Side-chain replacements in a nanobody against an Rv3235 family protein

The target, an Rv3235 family protein from Micrococcaceae, offers a largely helical site where hydrocarbon side chains lie beside charged and hydroxyl-bearing ones. A binder has to cover the oily parts without stripping water from polar groups that then lack a partner. All structures and binding outcomes here are computed, and none has been tested at the bench.

Target sequence: MDRIFRRPAVTASERKTVLELSHAVSRAVFEIIAGYRSVGQLAFVMEPECVKKLRAQAILQTGGYTLQPEPGTSHGQVRSLHLWPTLSGAYECSVIVAFKHRVRAVALRIEPWHGRWQITNVEMI

Starting nanobody: DVQLVESGGGLVQPGGSLRLSCAASESLSSIRILAWYRQGPGEQRELVAVITGESKTKYADSVKGRFTISRDNAKNMVYLLMSNLRPEDTAVYYCNRYLSYPWGQGTQVTVSS

Here is the predicted structure of the unmutated complex.
């Protein structure tokens, strides 16, 4: 329904916040899968069902327990990040994260929720 | 890169209050999402509070209603006001960008009679 009603323009501040959130989460999900970041840290910004899904994937991959991280542990670097606002006020995001020996991709959906931003979908590729 | 240095920890009795500070080496205005974490003896580091550039906040259930995170971009400071402190709040507290590395030295908070 977009006949005469326009969504208010996205603020530069709003977009920067969603961008930074997407950047941080895209790296963190792979750390969780690798077992050295607690999924509980994402619960602050992630829908409960999405947290459950991510936790289940971490259990399957590494047994799910957060290992003691060591200084200098390889952290992914965001190589590219594409962010698209939607008419509903959500954002879709695709991120390429580079690791020492491989490149991984993740897709995110970020929705407004009670004045904050919430991740409602995570797909690692 | 922007460095964040924690201070203001100390020894306090149960029920007391304490204000932690986090000083940024450069402008905070370029950092949209900031957080306080804590790590108790023998425990994993846990997220305590988050604040965005729009000053939207979220707290761990264990501290909700007792702790307040705030930021002052003009002074390049992030704060954690802790009230009604309990022995289980004893930990090293860290300030950092949300979900980021590396960590600073943190500041020790000890709640004991």
């Amino acid at each position: 329904m977009d006949r005469i009603f326009r969504r208010p323009a996205v603020t530069a501040s709003e977009r920067k916040t969603v961008l930074e959130l997407s950047h941080a989460v895209s790296r963190a999900v792979f750390e969780i899968i690798a077992g050295y970041r607690s999924v509980g840290q994402l619960a602050f910004v992630m829908e409960p069902e999405c947290v459950k899904k991510l936790r289940a994937q971490a259990i399957l991959q590494t047994g799910g327990y957060t290992l003691q991280p060591e200084p200098g542990t390889s952290h992914g670097q965001v190589r590219s990040l594409h962010l698209w606002p939607t008419l509903s006020g959500a954002y879709e995001c695709s991120v390429i994260v580079a690791f020492k020996h491989r490149v991984r991709a993740v897709a995110l959906r970020i929705e407004p929720w009670h004045g904050r931003w919430q991740i409602t979908n995570v797909e690692m590729i | 890169d922007v460095q964040l240095v924690e201070s203001g920890g100390g020894l306090v009795q149960p029920g007391g209050s304490l204000r932690l500070s986090c000083a940024a080496s450069e402008s905070l205005s370029s950092i949209r999402i900031l957080a306080w974490y804590r790590q108790g003896p023998g425990e994993q580091r846990e997220l305590v509070a988050v604040i965005t550039g729009e000053s939207k906040t979220k707290y761990a259930d264990s501290v909700k209603g007792r702790f307040t995170i705030s930021r002052d971009n003009a002074k390049n400071m992030v704060y954690l006001l802790m009230s009604n402190l309990r022995p289980e709040d004893t930990a090293v507290y860290y300030c950092n960008r949300y979900l980021s590395y590396p960590w600073g030295q943190g500041t020790q908070v000890t709640v004991s009679s």

Residues are numbered sequentially along each chain, without an antibody numbering scheme. Every step modifies the best design so far and is compared with it. Replacements are always in the binder, and their contact partners are in the target.

1. Ser100Gly leaves predicted affinity about the same and is not kept. This CDR3 serine only grazes target Arg37, and glycine makes no lasting contact, so the hydroxyl appears to contribute little.

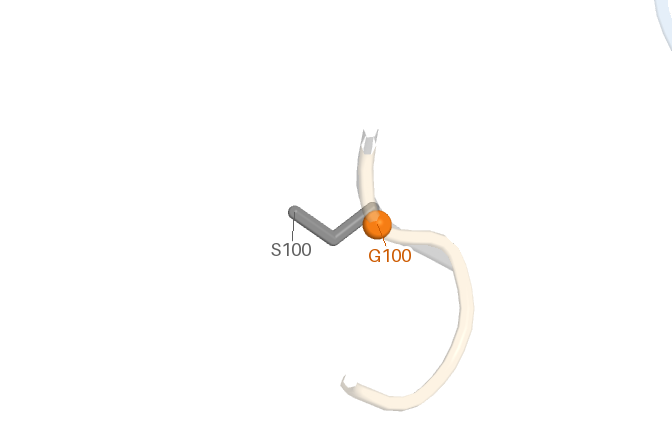
Ser100Gly, with no target residue near enough to draw; close-ups show the old side chain in gray, the new one in orange and target residues in blue. Throughout, dashed lines are the polar contacts of just the one model drawn; the text goes by what most predictions agree on, which may be fewer bonds.

2. Tyr59Phe scores level with the starting design, which stays in place. With or without its hydroxyl, this CDR2 ring just brushes target Phe44. A salt bridge appears elsewhere, between binder Arg97 and target Glu20, but brings no net predicted gain.

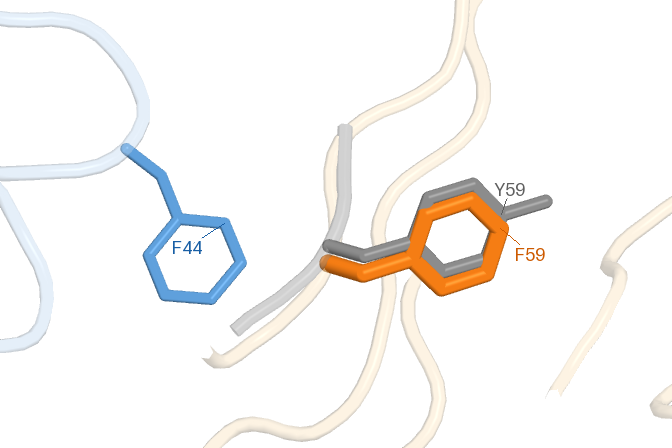
Tyr59Phe beside target Phe44.

3. Arg32Asn/Lys58Asn/Tyr101Pro is predicted to weaken binding greatly and is dropped. In CDR1, Arg32 lies along the target helix from Ser13 to Glu20 and hydrogen-bonds to Ser13; the shorter asparagine bonds to Thr17 instead. Asn58 keeps a bond to the Phe44 backbone but trades packing there for contact with Arg116, and Pro101 loses touch with His75. The loss cannot be assigned to any one replacement.

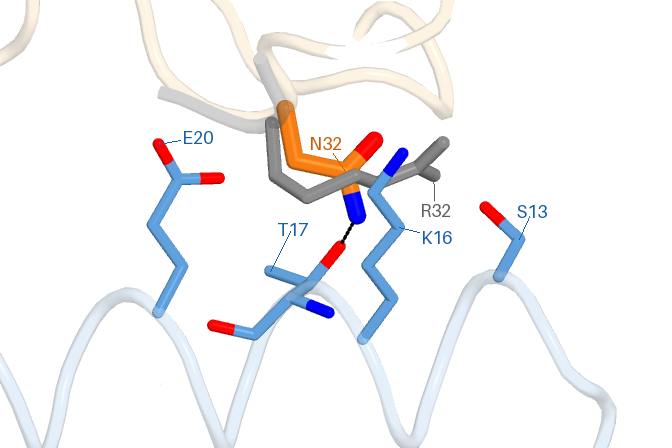
Arg32Asn with target Ser13, Lys16, Thr17 and Glu20.

4. With Glu54Asn, predicted affinity is lower, so the glutamate stays. Its carboxylate in CDR2 accepts hydrogen bonds from target Ser13 and Thr17, whereas asparagine only skims Gly115. Binder Arg32 also loses its hold on Lys16 and Glu20. New bonds form elsewhere, but the loosening along the helix may outweigh them.

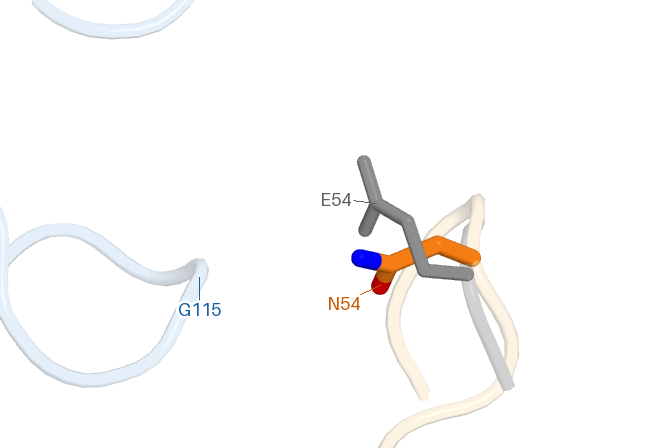
Glu54Asn near target Gly115, with the old binder laid onto the new pose.

5. Ile31Val/Thr57Ile gives a predicted gain and becomes the best design so far. Before and after, position 31 in CDR1 is at the fringe of target Glu20, and position 57 in CDR2 at the fringe of Arg116. Binder Arg32 loses its bond to the Ser13 backbone, while the Arg97 salt bridge to Glu20 forms. That bridge also appeared in step 2 without benefit, so the contacts do not explain the gain.

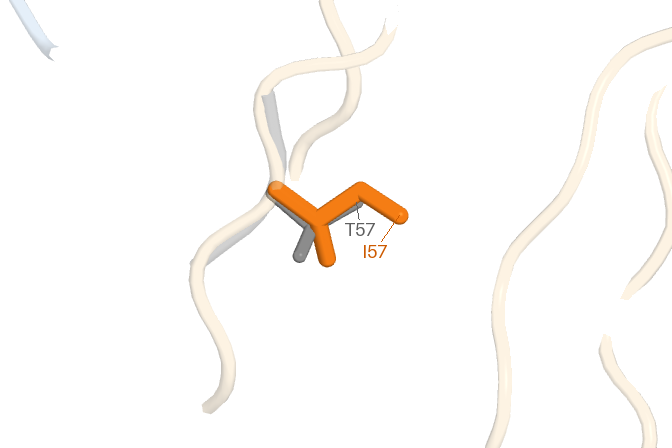
Thr57Ile, with no target residue close enough to be drawn.

6. Tyr101Leu is predicted to weaken binding and is set aside. The CDR3 tyrosine rests against target Glu31, Arg37 and His75, while leucine makes only glancing contact with the last two. A purely hydrocarbon side chain may be a poor match for this polar patch.

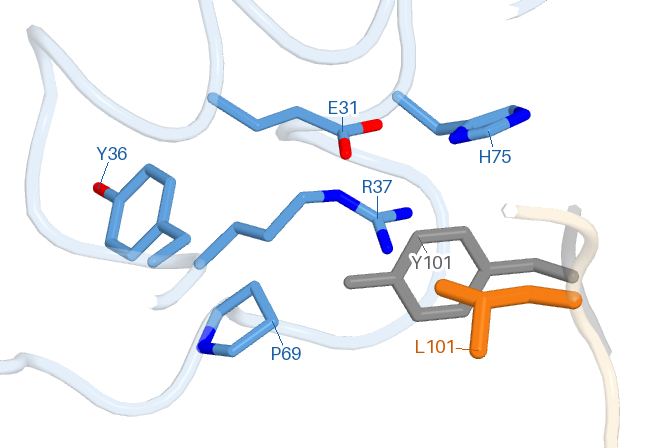
Tyr101Leu among target Glu31, Tyr36, Arg37, Pro69 and His75.

7. Leu99Lys brings a large predicted loss and is discarded. Leu99 in CDR3 nestles among target Ala24, Val25, Ala28, Arg37 and Leu42, with its backbone bonded to Arg37. The lysine variant cannot be placed reliably on the target. The likely difficulty is burying a positive charge in a mostly nonpolar pocket next to an arginine.

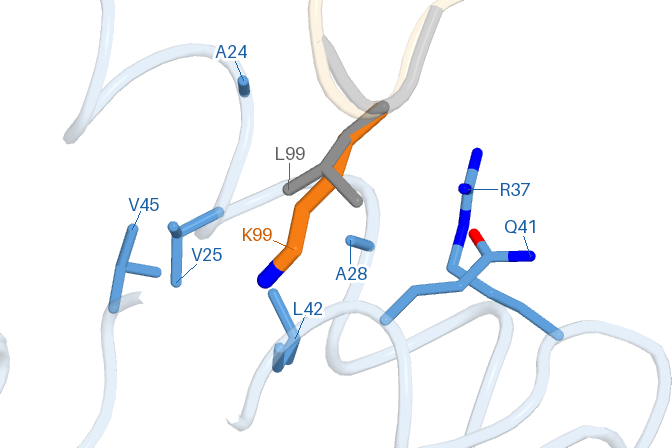
Leu99Lys laid onto the earlier design's pose, with target Ala24, Val25, Ala28, Arg37 and Leu42.

8. Predicted affinity increases with Thr52Ile, which is carried forward. Threonine in CDR2 sits against target Thr17, yet isoleucine touches it only lightly, and binder Glu54 loses both its hydrogen bonds. The contacts therefore do not account for the gain, though they suggest that those Glu54 bonds are dispensable in this setting.

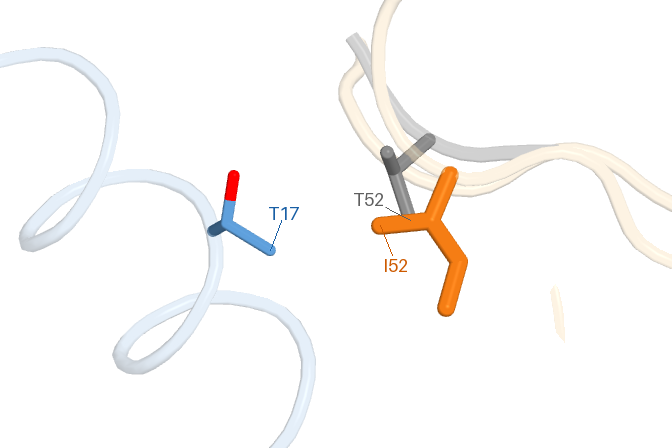
Thr52Ile next to target Thr17.

9. Gly53Asp/Ser55Thr/Lys56Gln is predicted to strengthen binding, and all three CDR2 replacements are kept. Where glycine had no steady partner, Asp53 meets target Thr17 and hydrogen-bonds to it. Lys56 lay against Gly115; Gln56 lies along Arg116 and Trp117 and bonds to the Trp117 backbone, perhaps because a neutral amide approaches an arginine more easily. Position 55 remains out of contact, and binder Arg32 regains its bond to the Ser13 backbone. The individual contributions are not separated.

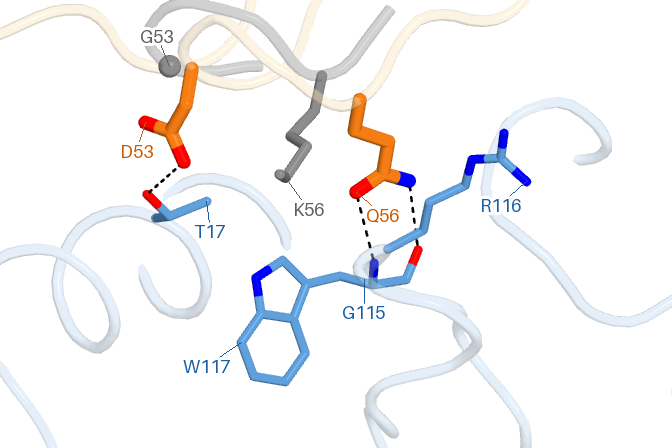
Lys56Gln and Gly53Asp with target Thr17, Gly115, Arg116 and Trp117.

10. Ile52Arg scores far below the best design so far, and isoleucine remains. Light contacts with target Thr17 and Val45 give way to equally light ones with Arg116 and Trp117, and binder Arg32 slips from Lys16 and the Ser13 backbone. A long cation near Arg116 plausibly disturbs a position that accommodates the compact, neutral threonine and isoleucine.

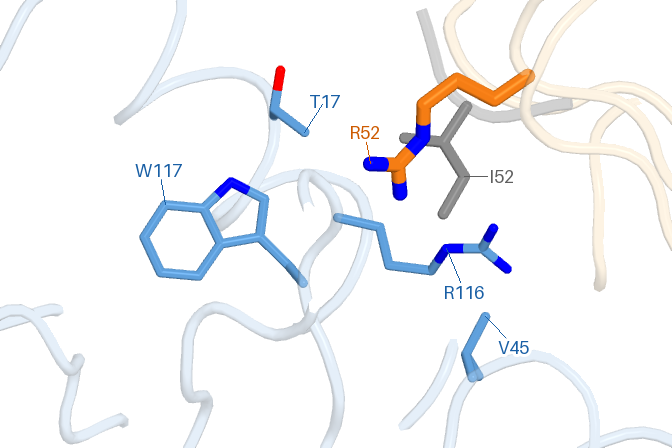
Ile52Arg with target Thr17, Val45, Arg116 and Trp117.

11. For Arg32His/Tyr98Gln/Leu99Asp, predicted affinity decreases sharply, and none of the three is retained. No dependable bound arrangement emerges. The set removes the arginine along the target helix, the CDR3 tyrosine covering Leu21 and Val45, and the leucine in the pocket. A buried carboxylate at 99 would probably be costly, as lysine seems to be, but the other replacements may share the blame.

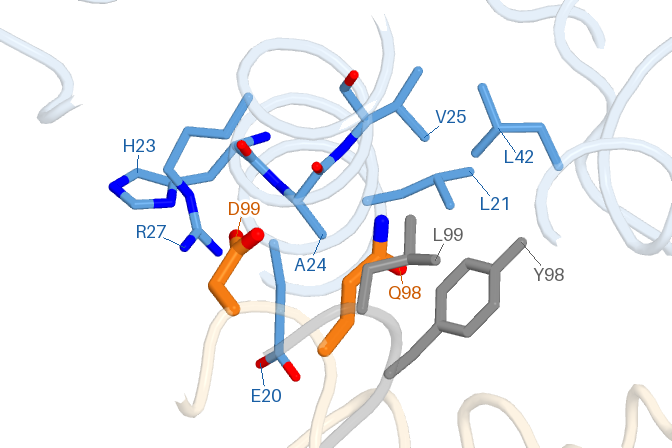
Leu99Asp and Tyr98Gln laid onto the earlier design's pose, with target Glu20, Leu21, Ala24, Val25 and Leu42.

12. Tyr59Asn/Leu99Val/Tyr101Ser yields a predicted loss and goes no further. Position 59 stays marginal to target Phe44. Valine keeps Ala28 and Arg37 but no longer reaches Ala24, Val25 or Leu42, and Ser101 gives up tyrosine's hydrogen bond to Arg37. Binder Tyr98 also comes away from Leu21. An underfilled pocket is a reasonable explanation, although valine is not tested alone.

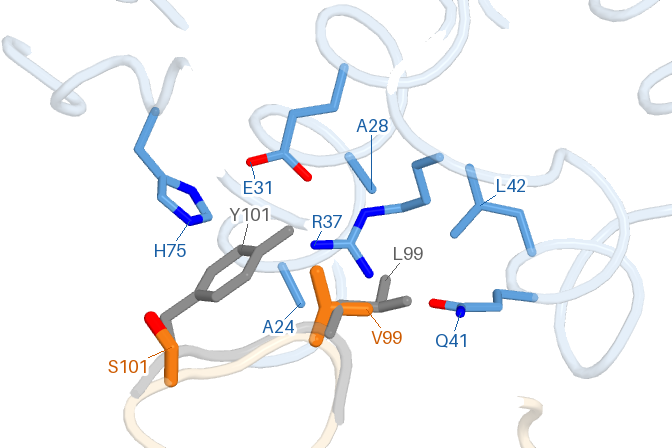
Leu99Val and Tyr101Ser with target Ala24, Ala28, Arg37, Leu42 and His75.

13. With Tyr98Lys, predicted affinity is much lower, and the tyrosine is retained. Its ring covers target Leu21 and Val45 while its hydroxyl can bond to the Gln41 backbone. Lysine leaves the binder's position uncertain, presumably because a flexible, charged chain is a poor cover for these hydrocarbons.

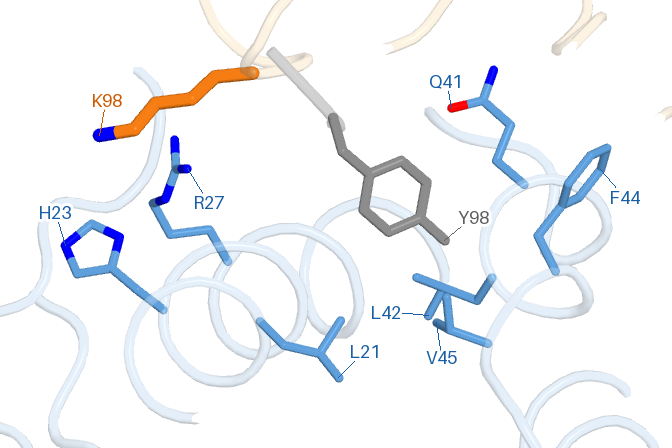
Tyr98Lys laid onto the earlier design's pose, with target Leu21, Gln41, Leu42, Phe44 and Val45.

14. Tyr98His is predicted to weaken binding substantially and is not adopted. The smaller, more polar ring still meets target Val45 but loses both Leu21 and the bond to Gln41. Binder Lys58 also ends up close to the like charge of target Arg116. Aromatic character alone seems insufficient here without tyrosine's reach.

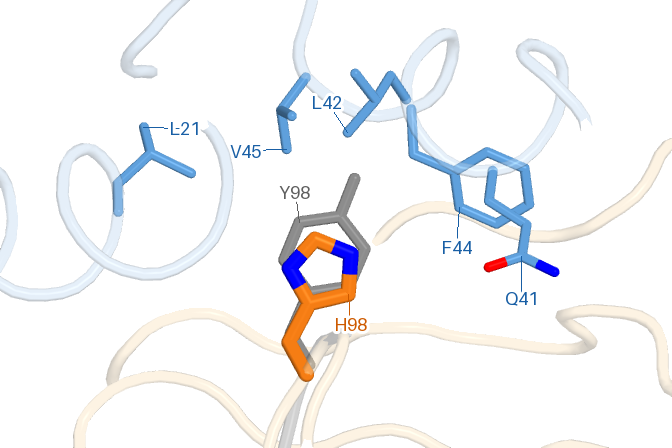
Tyr98His with target Leu21, Gln41, Leu42, Phe44 and Val45.

15. Tyr101Gln leaves predicted affinity essentially unchanged, so the best design so far stands. Glutamine forfeits the hydrogen bond to target Arg37 and only brushes His75. Set beside the leucine of step 6, which was tried in an earlier design, this suggests that polarity matters more here than the ring or that particular bond.

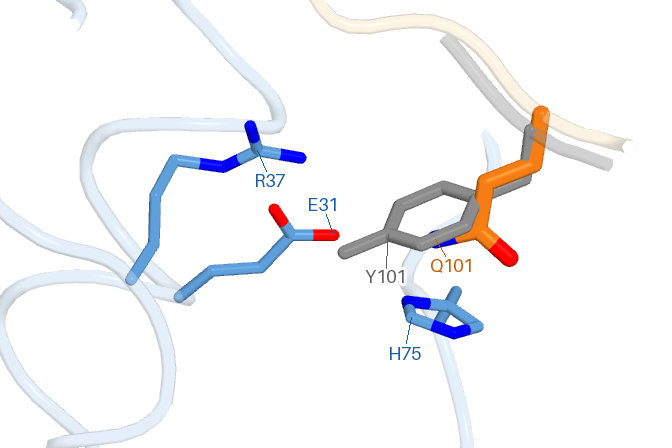
Tyr101Gln near target Glu31, Arg37 and His75.

16. Ile33Trp/Val50Ser/Tyr98Trp produces a large predicted loss and is left behind. In CDR1, Trp33 still contacts target Glu20 and Leu21 and adds Val45, while Ser50 in CDR2 stays against Phe44 with less hydrocarbon to offer. Trp98 extends to Ala24 and Val25 but lacks the Gln41 bond, and binder Arg32 lets go of Ser13. Two bulky rings may crowd the same patch, so broader contact need not mean a better fit; no single cause is isolated.

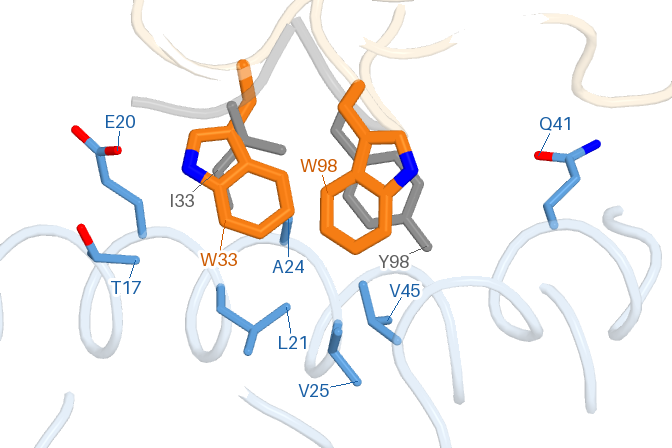
Tyr98Trp and Ile33Trp with target Glu20, Leu21, Ala24, Val25, Gln41 and Val45.

The best design overall comes from step 9 and carries Ile31Val/Thr52Ile/Gly53Asp/Ser55Thr/Lys56Gln/Thr57Ile. Its predicted affinity is far higher than that of the starting nanobody, and its interface is modelled with confidence.

Final sequence: DVQLVESGGGLVQPGGSLRLSCAASESLSSVRILAWYRQGPGEQRELVAVIIDETQIKYADSVKGRFTISRDNAKNMVYLLMSNLRPEDTAVYYCNRYLSYPWGQGTQVTVSS

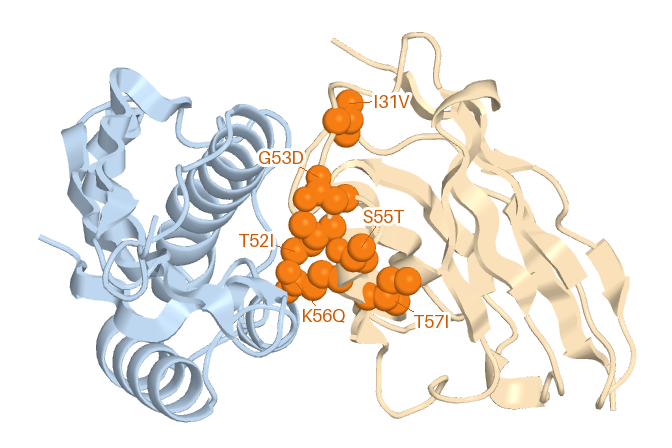
The final complex, with the target pale blue, the binder pale orange and side chains that differ from the start as orange spheres.

The predictions favor a binder anchored by two CDR3 residues: tyrosine at 98, spanning target Leu21 and Val45 and bonding to the Gln41 backbone, and leucine at 99, filling the pocket around Ala24, Val25, Ala28 and Leu42. Binder Ile33 adds nonpolar cover over target Leu21, and Leu47, Val50 and Lys58 surround target Phe44, though their individual importance is untested.

At the edges, the preferred design has mostly polar partners: binder Arg32 along the helix from Ser13 to Glu20, Arg97 paired with Glu20, Asp53 at Thr17, and Gln56 beside Arg116 and Trp117. Position 52 does best with isoleucine among the residues tried, position 101 accepts tyrosine or glutamine, and positions 59 and 100 tolerate small changes. The predictions argue against charge at 98 or 99, a smaller ring at 98, arginine at 52, asparagine at 54 and leucine at 101. With less certainty, they also discourage shortening Arg32 or Leu99 and placing tryptophans at both 33 and 98.